# Reading a nanobody interface through its mutations

The surface this nanobody covers consists of beta strands and neighbouring loops, where exposed backbone and hydrophobic side chains lie among charged residues. It belongs to a Streptomyces protein containing an intracellular proteinase inhibitor BsuPI domain, and the sequence shown may be just one domain. Every complex here is modelled, so the binding outcomes are predictions rather than measurements.

Target sequence: MKLSLRSVRNNYSPGQTPAFELTARNTSKSDCEIDLGPKRAVLTITPAEGDDAYWSSDDCVEGAGSLRYRVAAGSGITYTVKWDRGPSAPECGTPPAGSAKAGTYLVEAKAAGFEKVRTSFVLKSD

Starting nanobody: EVQLVESGGGLVQPGGSLTLSCAASGSVSSSEIMAWYRQAPGKKRELVAGIIGGQYMVYADSVKGRFTISRDNAKNSVYLQMNSLRAEDTAVYYCAVLDDYIPDSEHWGQGTLVTVSS

This is the structural model for those sequences.
Amino acid sequence: MKLSLRSVRNNYSPGQTPAFELTARNTSKSDCEIDLGPKRAVLTITPAEGDDAYWSSDDCVEGAGSLRYRVAAGSGITYTVKWDRGPSAPECGTPPAGSAKAGTYLVEAKAAGFEKVRTSFVLKSD
Amino acid sequence: EVQLVESGGGLVQPGGSLTLSCAASGSVSSSEIMAWYRQAPGKKRELVAGIIGGQYMVYADSVKGRFTISRDNAKNSVYLQMNSLRAEDTAVYYCAVLDDYIPDSEHWGQGTLVTVSS
């Protein structure tokens, strides 16, 4: 299994909703299972100038933290996550007020058994 | 037990479009997956697309960019817009409500046949 991550756009205008695609491709000769659920394939969004994640997919999960897929040999799936530009806090805590400011951000995906994948995107000002 | 009714299948030429609909007869939580699977003759049933709430979608490689899943929670319904149809999209399409994308003993509807042929 190979994992890749992309931002749907390199730049987002204020009215555009950021979206990220996590693609899992089965390069083996047999079917395999992968878990891309928000607690198992954790996505984080971090301002390029900061150290702390602004949003994390495992902070406040509604429903299952595990989303298992069976991926046929030589096939792939793409999991798309839309982000509302809001911050998050662990354990559904109260996050800071406001939404993400214009600037450059990193989105990373960490999943057990895979190398971390990351890419960047820009939130544009008006 | 949720009952699912698929509709919108039919015969269409290659390059054509169809919209599939699925109505659920019971309550479906916004945290539950609504998904479309398909099964061609002699093949295993495979995931086509799925949606959780309005923010999380998944697509099989074979349909990404051509098919769009959407969900209307008020109507307890999920839709599959199928564009640029190909002969290999010919299958019975099934709607499902799932806890994850590995359907062990999930409920399936009767299915709706999509035939893509000249």

Numbering is sequential along each chain and follows no antibody scheme. Mutations are always in the binder, and each candidate is compared with the parent sequence, the best design so far.

## 1. Tyr56Gly + Ile102Leu

In CDR2, Tyr56 rests on target Tyr79 and Val81. In CDR3, Ile102 meets target Glu33, Arg68 and Tyr69. What follows from removing the ring and moving the aliphatic branch?

Result: The modelled interface improves, and both mutations carry forward. Leu102 keeps those partners and adds target Arg70 and a backbone hydrogen bond with Arg68, while Gly56 only grazes the target. Leucine's fit may outweigh the lost ring, though neither mutation is tested alone.

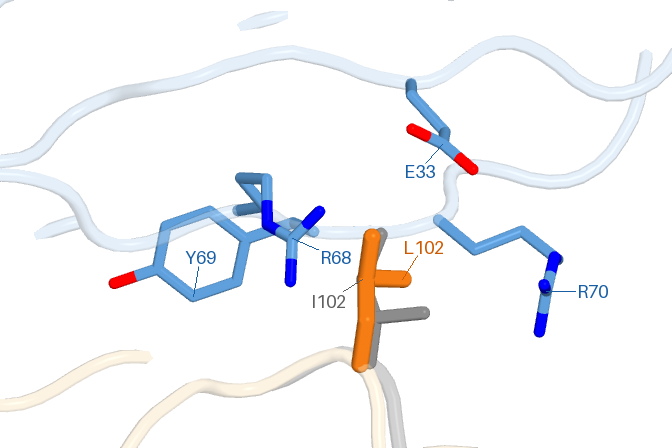
Ile102Leu beside target Glu33, Arg68, Tyr69 and Arg70, with the old side chain gray, the new one orange and target residues blue. Here and below, any dashes link polar atoms that lie close in one sampled model; some don't hold up in repeat predictions, and the text doesn't count them.

## 2. Leu102Ile + Pro103Glu

Leu102 lies against target Glu33 and Arg68 through Arg70, while Pro103 has no stable partner. How does isoleucine fare with an acid next door?

Result: The predicted effect is negative. Glu103 forms a salt bridge with target Arg70, but Ile102 touches only target Leu67 and Tyr69 and lacks leucine's backbone bond. The charge pair apparently cannot make up for this, or for losing proline's rigidity.

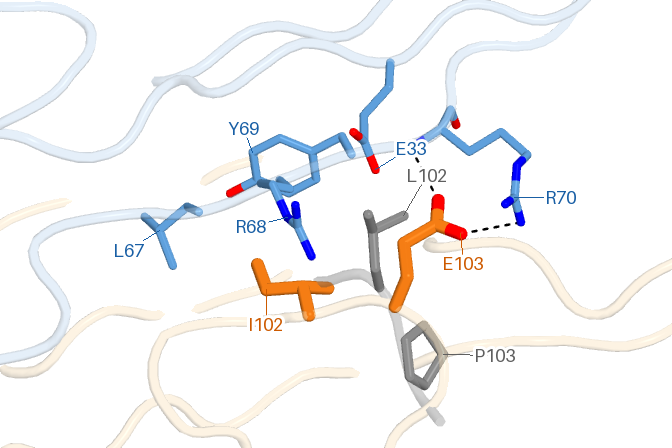
Leu102Ile + Pro103Glu near target Glu33 and Leu67 through Arg70.

## 3. Ile52Tyr + Gly56Tyr + Met57Glu

Ile52 has no lasting contact, Gly56 skims target Tyr79 and Thr80, and Met57 lies on Thr80 and bonds to its backbone. What do two rings and an acid do in CDR2?

Result: This candidate is predicted to be beneficial and becomes the parent sequence. Both tyrosines cover target Pro38 and Leu67, and Tyr56 also reaches target Tyr79 and Val81. Glu57 retains the backbone bond and gains a salt bridge to target Lys82. Hydrophobic burial and charge pairing may both contribute.

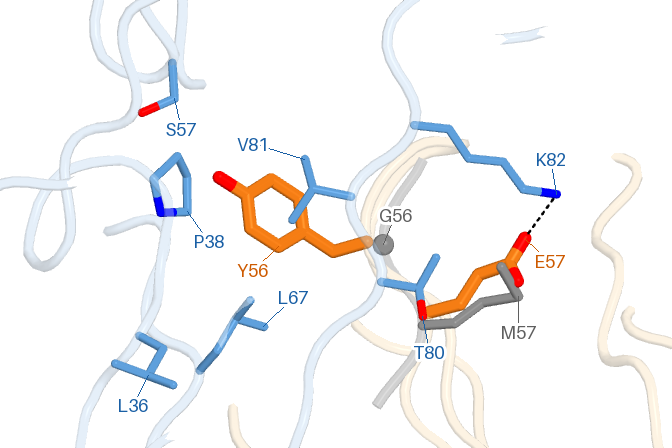
Gly56Tyr + Met57Glu among target Pro38, Leu67, Thr80, Val81 and Lys82.

## 4. Asp100Gly + Leu102Glu

Asp100 makes a salt bridge with target Arg68, which Leu102 also touches. Can the negative charge move two positions along CDR3?

Result: The modelled interface deteriorates sharply. The Gly100 backbone bonds to target Ser66, but the salt bridge is gone and Glu102 finds no steady partner. Binder Tyr101 also loses its backbone bond with target Arg68. Repulsion from target Glu33 may help push the new acid away.

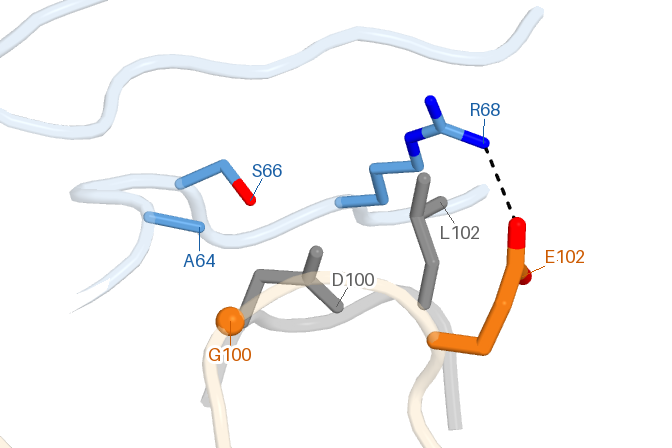
Asp100Gly + Leu102Glu near target Ala64, Ser66 and Arg68, with the old binder superimposed on the new pose.

## 5. Asp99Ser + Tyr101Asp

Asp99 just brushes target Ser66. Tyr101 sits against target Leu67, Tyr69 and Tyr79 and pairs its backbone with Arg68. Will small polar residues serve here?

Result: The pair is predicted to be strongly deleterious. Neither new residue keeps hold of the target, and the binder shifts position. Replacing a well-packed ring with a charge is the likelier cause, since aspartate is costly to bury.

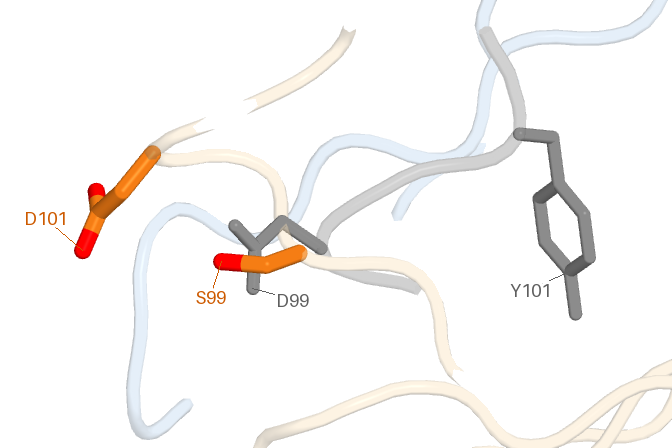
Asp99Ser + Tyr101Asp, with the old binder overlaid on the new pose.

## 6. Ser30Tyr + Gln55Asp

Ser30, in CDR1, hydrogen-bonds to target Glu62. Gln55 grips the backbone of target Lys82 through both its main chain and its side chain. What if the first grows and the second turns acidic?

Result: The predicted effect is strongly negative. The binder cannot be placed reliably, so there are no new contacts to interpret. Aspartate cannot donate glutamine's side-chain hydrogen bond, and tyrosine might crowd CDR1, but both explanations are conjecture.

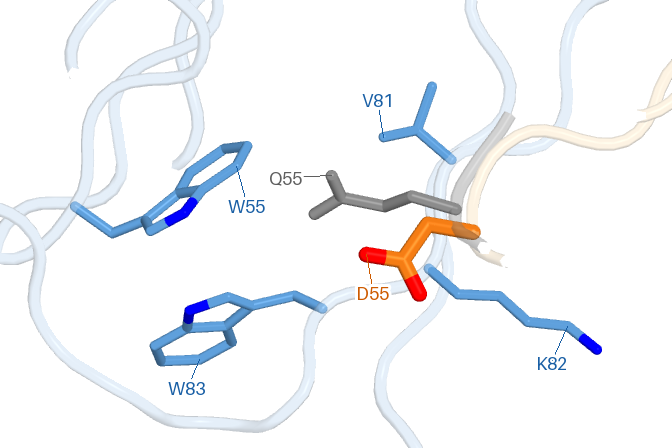
Gln55Asp near target Trp55, Val81, Lys82 and Trp83, with the candidate overlaid on the parent's pose.

## 7. Gly54Asn + Gln55Ile

Gly54 makes no regular contact, while Gln55 engages target Lys82. How does CDR2 respond to an added amide and a branched hydrophobe?

Result: The modelled interface deteriorates greatly. Asn54 scarcely reaches target Lys82, and Ile55 keeps the main-chain bond but loses glutamine's side-chain bond and packing. Those losses may not explain so large an effect; the loop could also need glycine's flexibility.

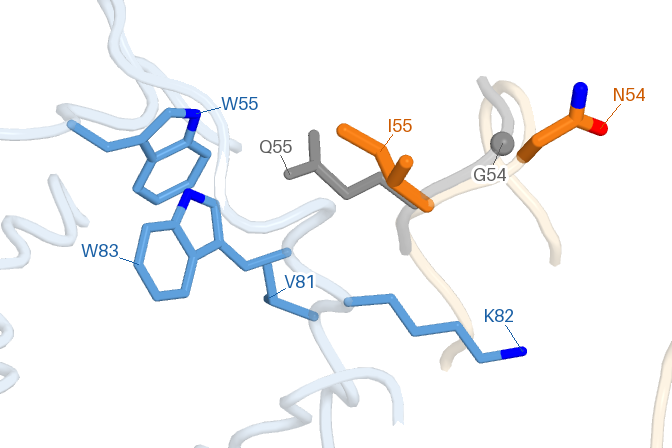
Gly54Asn + Gln55Ile beside target Trp55, Val81, Lys82 and Trp83.

## 8. Tyr56Ile + Leu102Phe

Tyr56 spans target Pro38, Leu67, Tyr79 and Val81, and Leu102 fills the site by target Glu33 and Arg68 through Arg70. Are other hydrophobic shapes interchangeable with these?

Result: The exchange is predicted to be highly deleterious. Ile56 retains only target Pro38, and Phe102 makes glancing contact with target Arg68. Shape seems to matter beyond hydrophobicity alone.

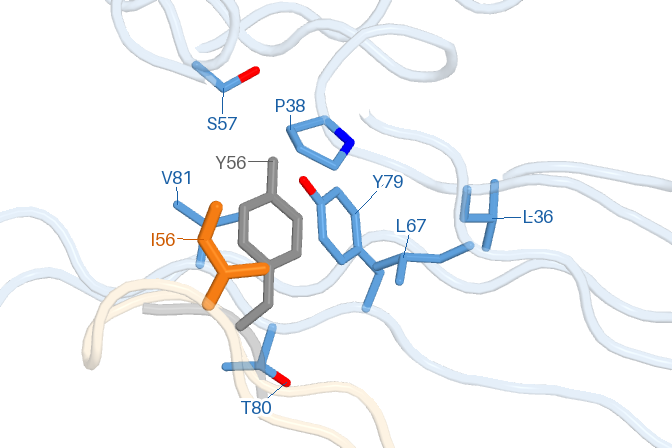
Tyr56Ile amid target Pro38, Leu67, Tyr79 and Val81.

## 9. Tyr52Leu + Leu102Gln

Tyr52 covers target Pro38 and Leu67, and Leu102 counts the charged target residues Glu33, Arg68 and Arg70 among its neighbours. What comes of a smaller residue at 52 and a polar one at 102?

Result: A large negative effect is predicted. Gln102 hydrogen-bonds to target Glu33 and stays on Arg68, but leaves Tyr69 and Arg70. Leu52 hardly meets target Leu67. The new bond probably cannot repay the packing lost at both sites.

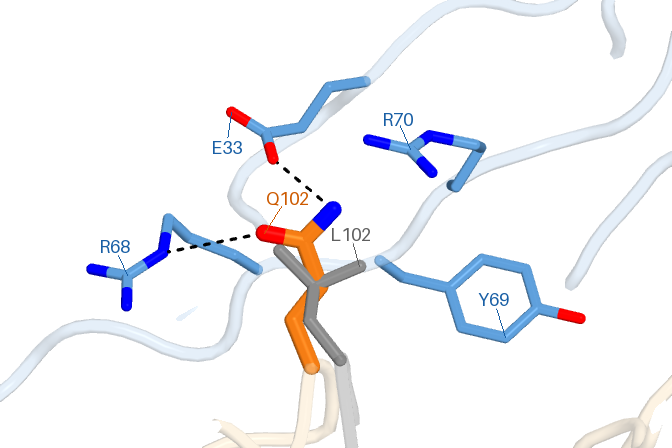
Leu102Gln with target Glu33, Arg68, Tyr69 and Arg70.

## 10. Glu57Trp + Val58Ala

Glu57 pairs its charge with target Lys82, and Val58 contacts target Ile77 and Tyr79. What happens when one is enlarged and the other trimmed?

Result: The modelled interface deteriorates. Trp57 keeps the backbone bond with target Thr80 and lies across Thr80 and Lys82, while Ala58 touches only target Tyr79. The missing salt bridge is a plausible cause.

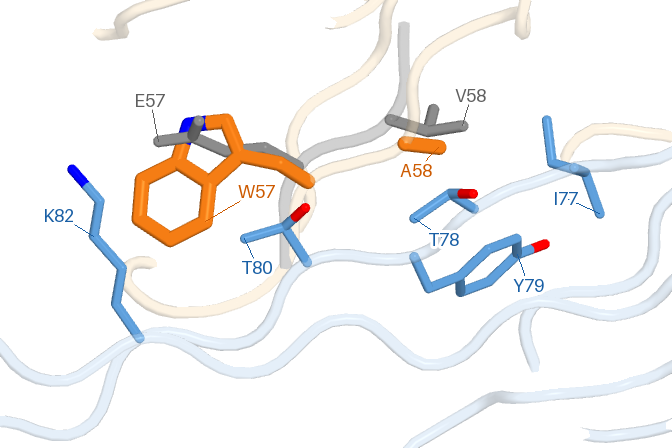
Glu57Trp + Val58Ala along target Ile77 through Thr80 and Lys82.

## 11. Tyr52Ala + Asp100Tyr + Leu102Ile

Tyr52 leans on target Pro38 and Leu67, while Asp100 and Leu102 both engage target Arg68. Can a ring leave CDR2 and join CDR3, alongside isoleucine?

Result: The combination is predicted to be severely deleterious, and no dependable arrangement of the complex emerges. Giving up aromatic packing and a salt bridge together may be responsible, but no single mutation can be blamed.

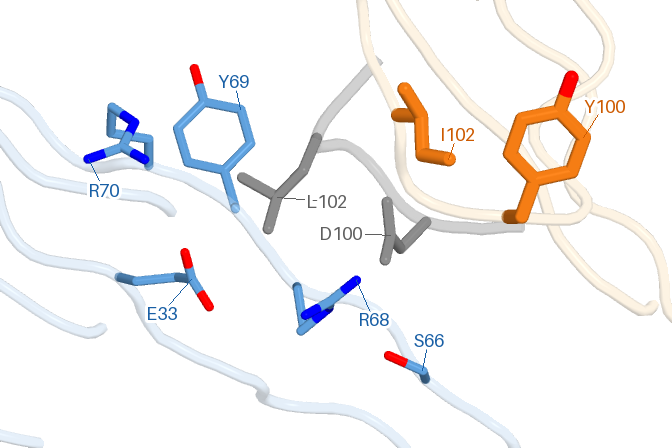
Asp100Tyr + Leu102Ile near target Glu33, Ser66 and Arg68 through Arg70, with the candidate superimposed on the parent's pose.

## 12. Tyr52Val + Val58Trp

Tyr52 sits on target Pro38 and Leu67, and Val58 on target Ile77 and Tyr79. Does it matter which position holds the aromatic ring?

Result: The predicted effect is negative. Trp58 reaches all these residues and bonds to the backbone of target Leu36, while Val52 only skims the target loop from Glu62 to Ala64. Binder Asp100 loses its salt bridge with target Arg68, suggesting that the local gain disturbs the fit elsewhere.

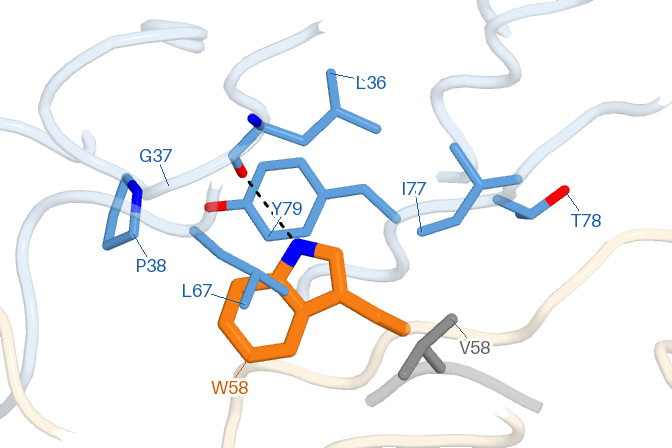
Val58Trp among target Leu36, Pro38, Leu67, Ile77 and Tyr79.

## 13. Glu32Lys + Val58Ala

Glu32, in CDR1, has no persistent target contact, and Val58 adjoins target Ile77 and Tyr79. What does a charge reversal do in the company of alanine?

Result: The modelled interface improves, and both mutations enter the parent sequence. Lys32 also lacks a steady partner, and Ala58 keeps target Tyr79. Binder Tyr59 and Asp61 regain backbone bonds with target Thr78 and Gly76, respectively, and Asp61 forms a salt bridge with target Arg25. Alanine may let the strands settle together, although it was not enough in candidate 10. The contacts do not explain any contribution from Lys32.

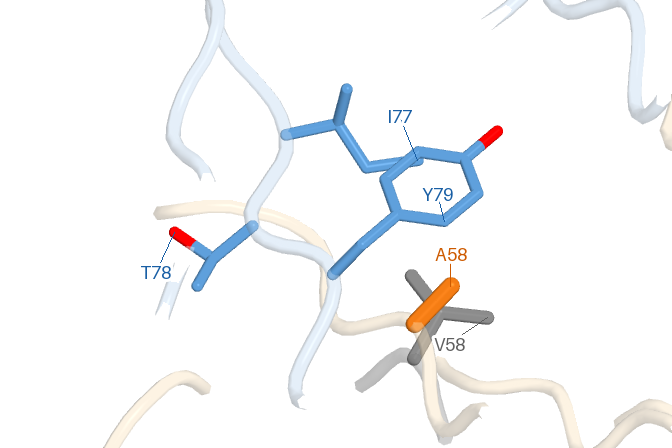
Val58Ala beside target Ile77, Thr78 and Tyr79.

## 14. Tyr52Leu + Tyr56Gly

Tyr52 now bonds to the backbone of target Glu62 as well as covering Pro38 and Leu67. Tyr56 contacts target Pro38 and Val81. Can this parent spare both rings?

Result: The candidate is predicted to be deleterious. Leu52 holds only target Leu67, and Gly56 lightly touches target Tyr79 and Thr80. Binder Ser30 and Ser31 lose target Glu62, and binder Gln55 loses its main-chain bond with target Lys82. The rings may therefore support neighbouring contacts too.

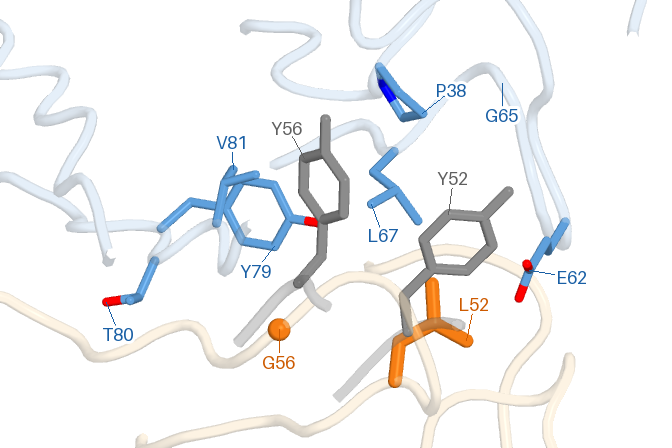
Tyr52Leu + Tyr56Gly near target Pro38, Glu62, Leu67, Tyr79 and Val81.

## 15. Tyr56Asn + Glu57Ala

Tyr56 rests against target Pro38 and Val81, and Glu57 offsets the charge of target Lys82. How do smaller, uncharged side chains compare?

Result: The predicted effect is large and negative. Asn56 contacts target Tyr79 and bonds to the Lys82 backbone, and Ala57 keeps its backbone bond with target Thr80. These seem to be poor compensation for the lost ring and salt bridge.

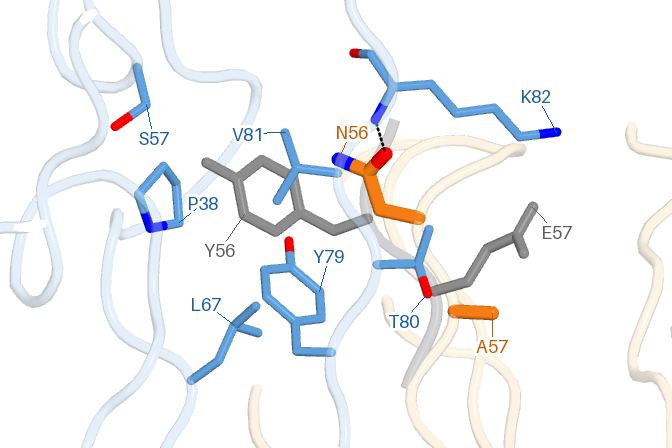
Tyr56Asn + Glu57Ala with target Pro38, Leu67 and Tyr79 through Lys82.

## The final design and what the target favors

Candidate 13 is the best overall, carrying Glu32Lys + Ile52Tyr + Met57Glu + Val58Ala + Ile102Leu. It is predicted to be far better than the start, though its modelled interface is only moderately confident.

Final nanobody: EVQLVESGGGLVQPGGSLTLSCAASGSVSSSKIMAWYRQAPGKKRELVAGIYGGQYEAYADSVKGRFTISRDNAKNSVYLQMNSLRAEDTAVYYCAVLDDYLPDSEHWGQGTLVTVSS

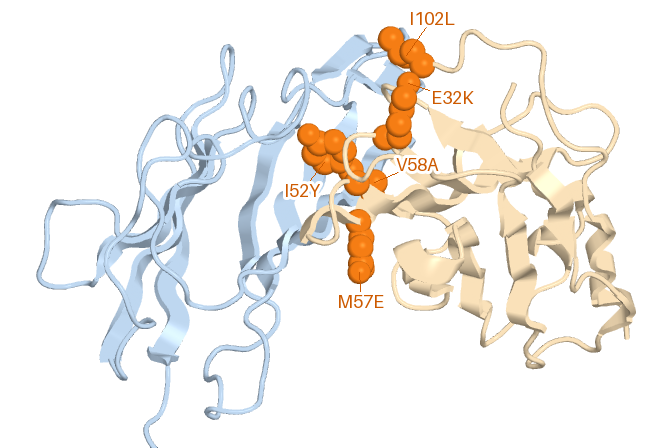
The whole final complex, with the target pale blue, the binder pale orange and side chains that differ from the start as orange spheres.

Because mutations always came in groups, preferences at single positions are inferences. The predictions favor a binder whose backbone, at positions 55, 57, 59 and 61, pairs with the target strand from Gly76 to Lys82. Glutamine suits position 55, and alanine is enough at 58.

They also favor tyrosines at binder positions 52, 56 and 101 over the hydrophobic surface of target Pro38, Leu67, Tyr69, Tyr79 and Val81, with leucine at binder position 102. Complementary charges surround this core: binder Glu57, Asp61, Lys64 and Asp100 meet target Lys82, Arg25, Glu21 and Arg68, respectively.

The predictions generally disfavor shrinking those tyrosines, removing the acids at 57 and 100, replacing Gln55, or putting a polar, aromatic or beta-branched residue at 102. A new contact appears to be worth little here if it costs the packing and backbone bonds around it.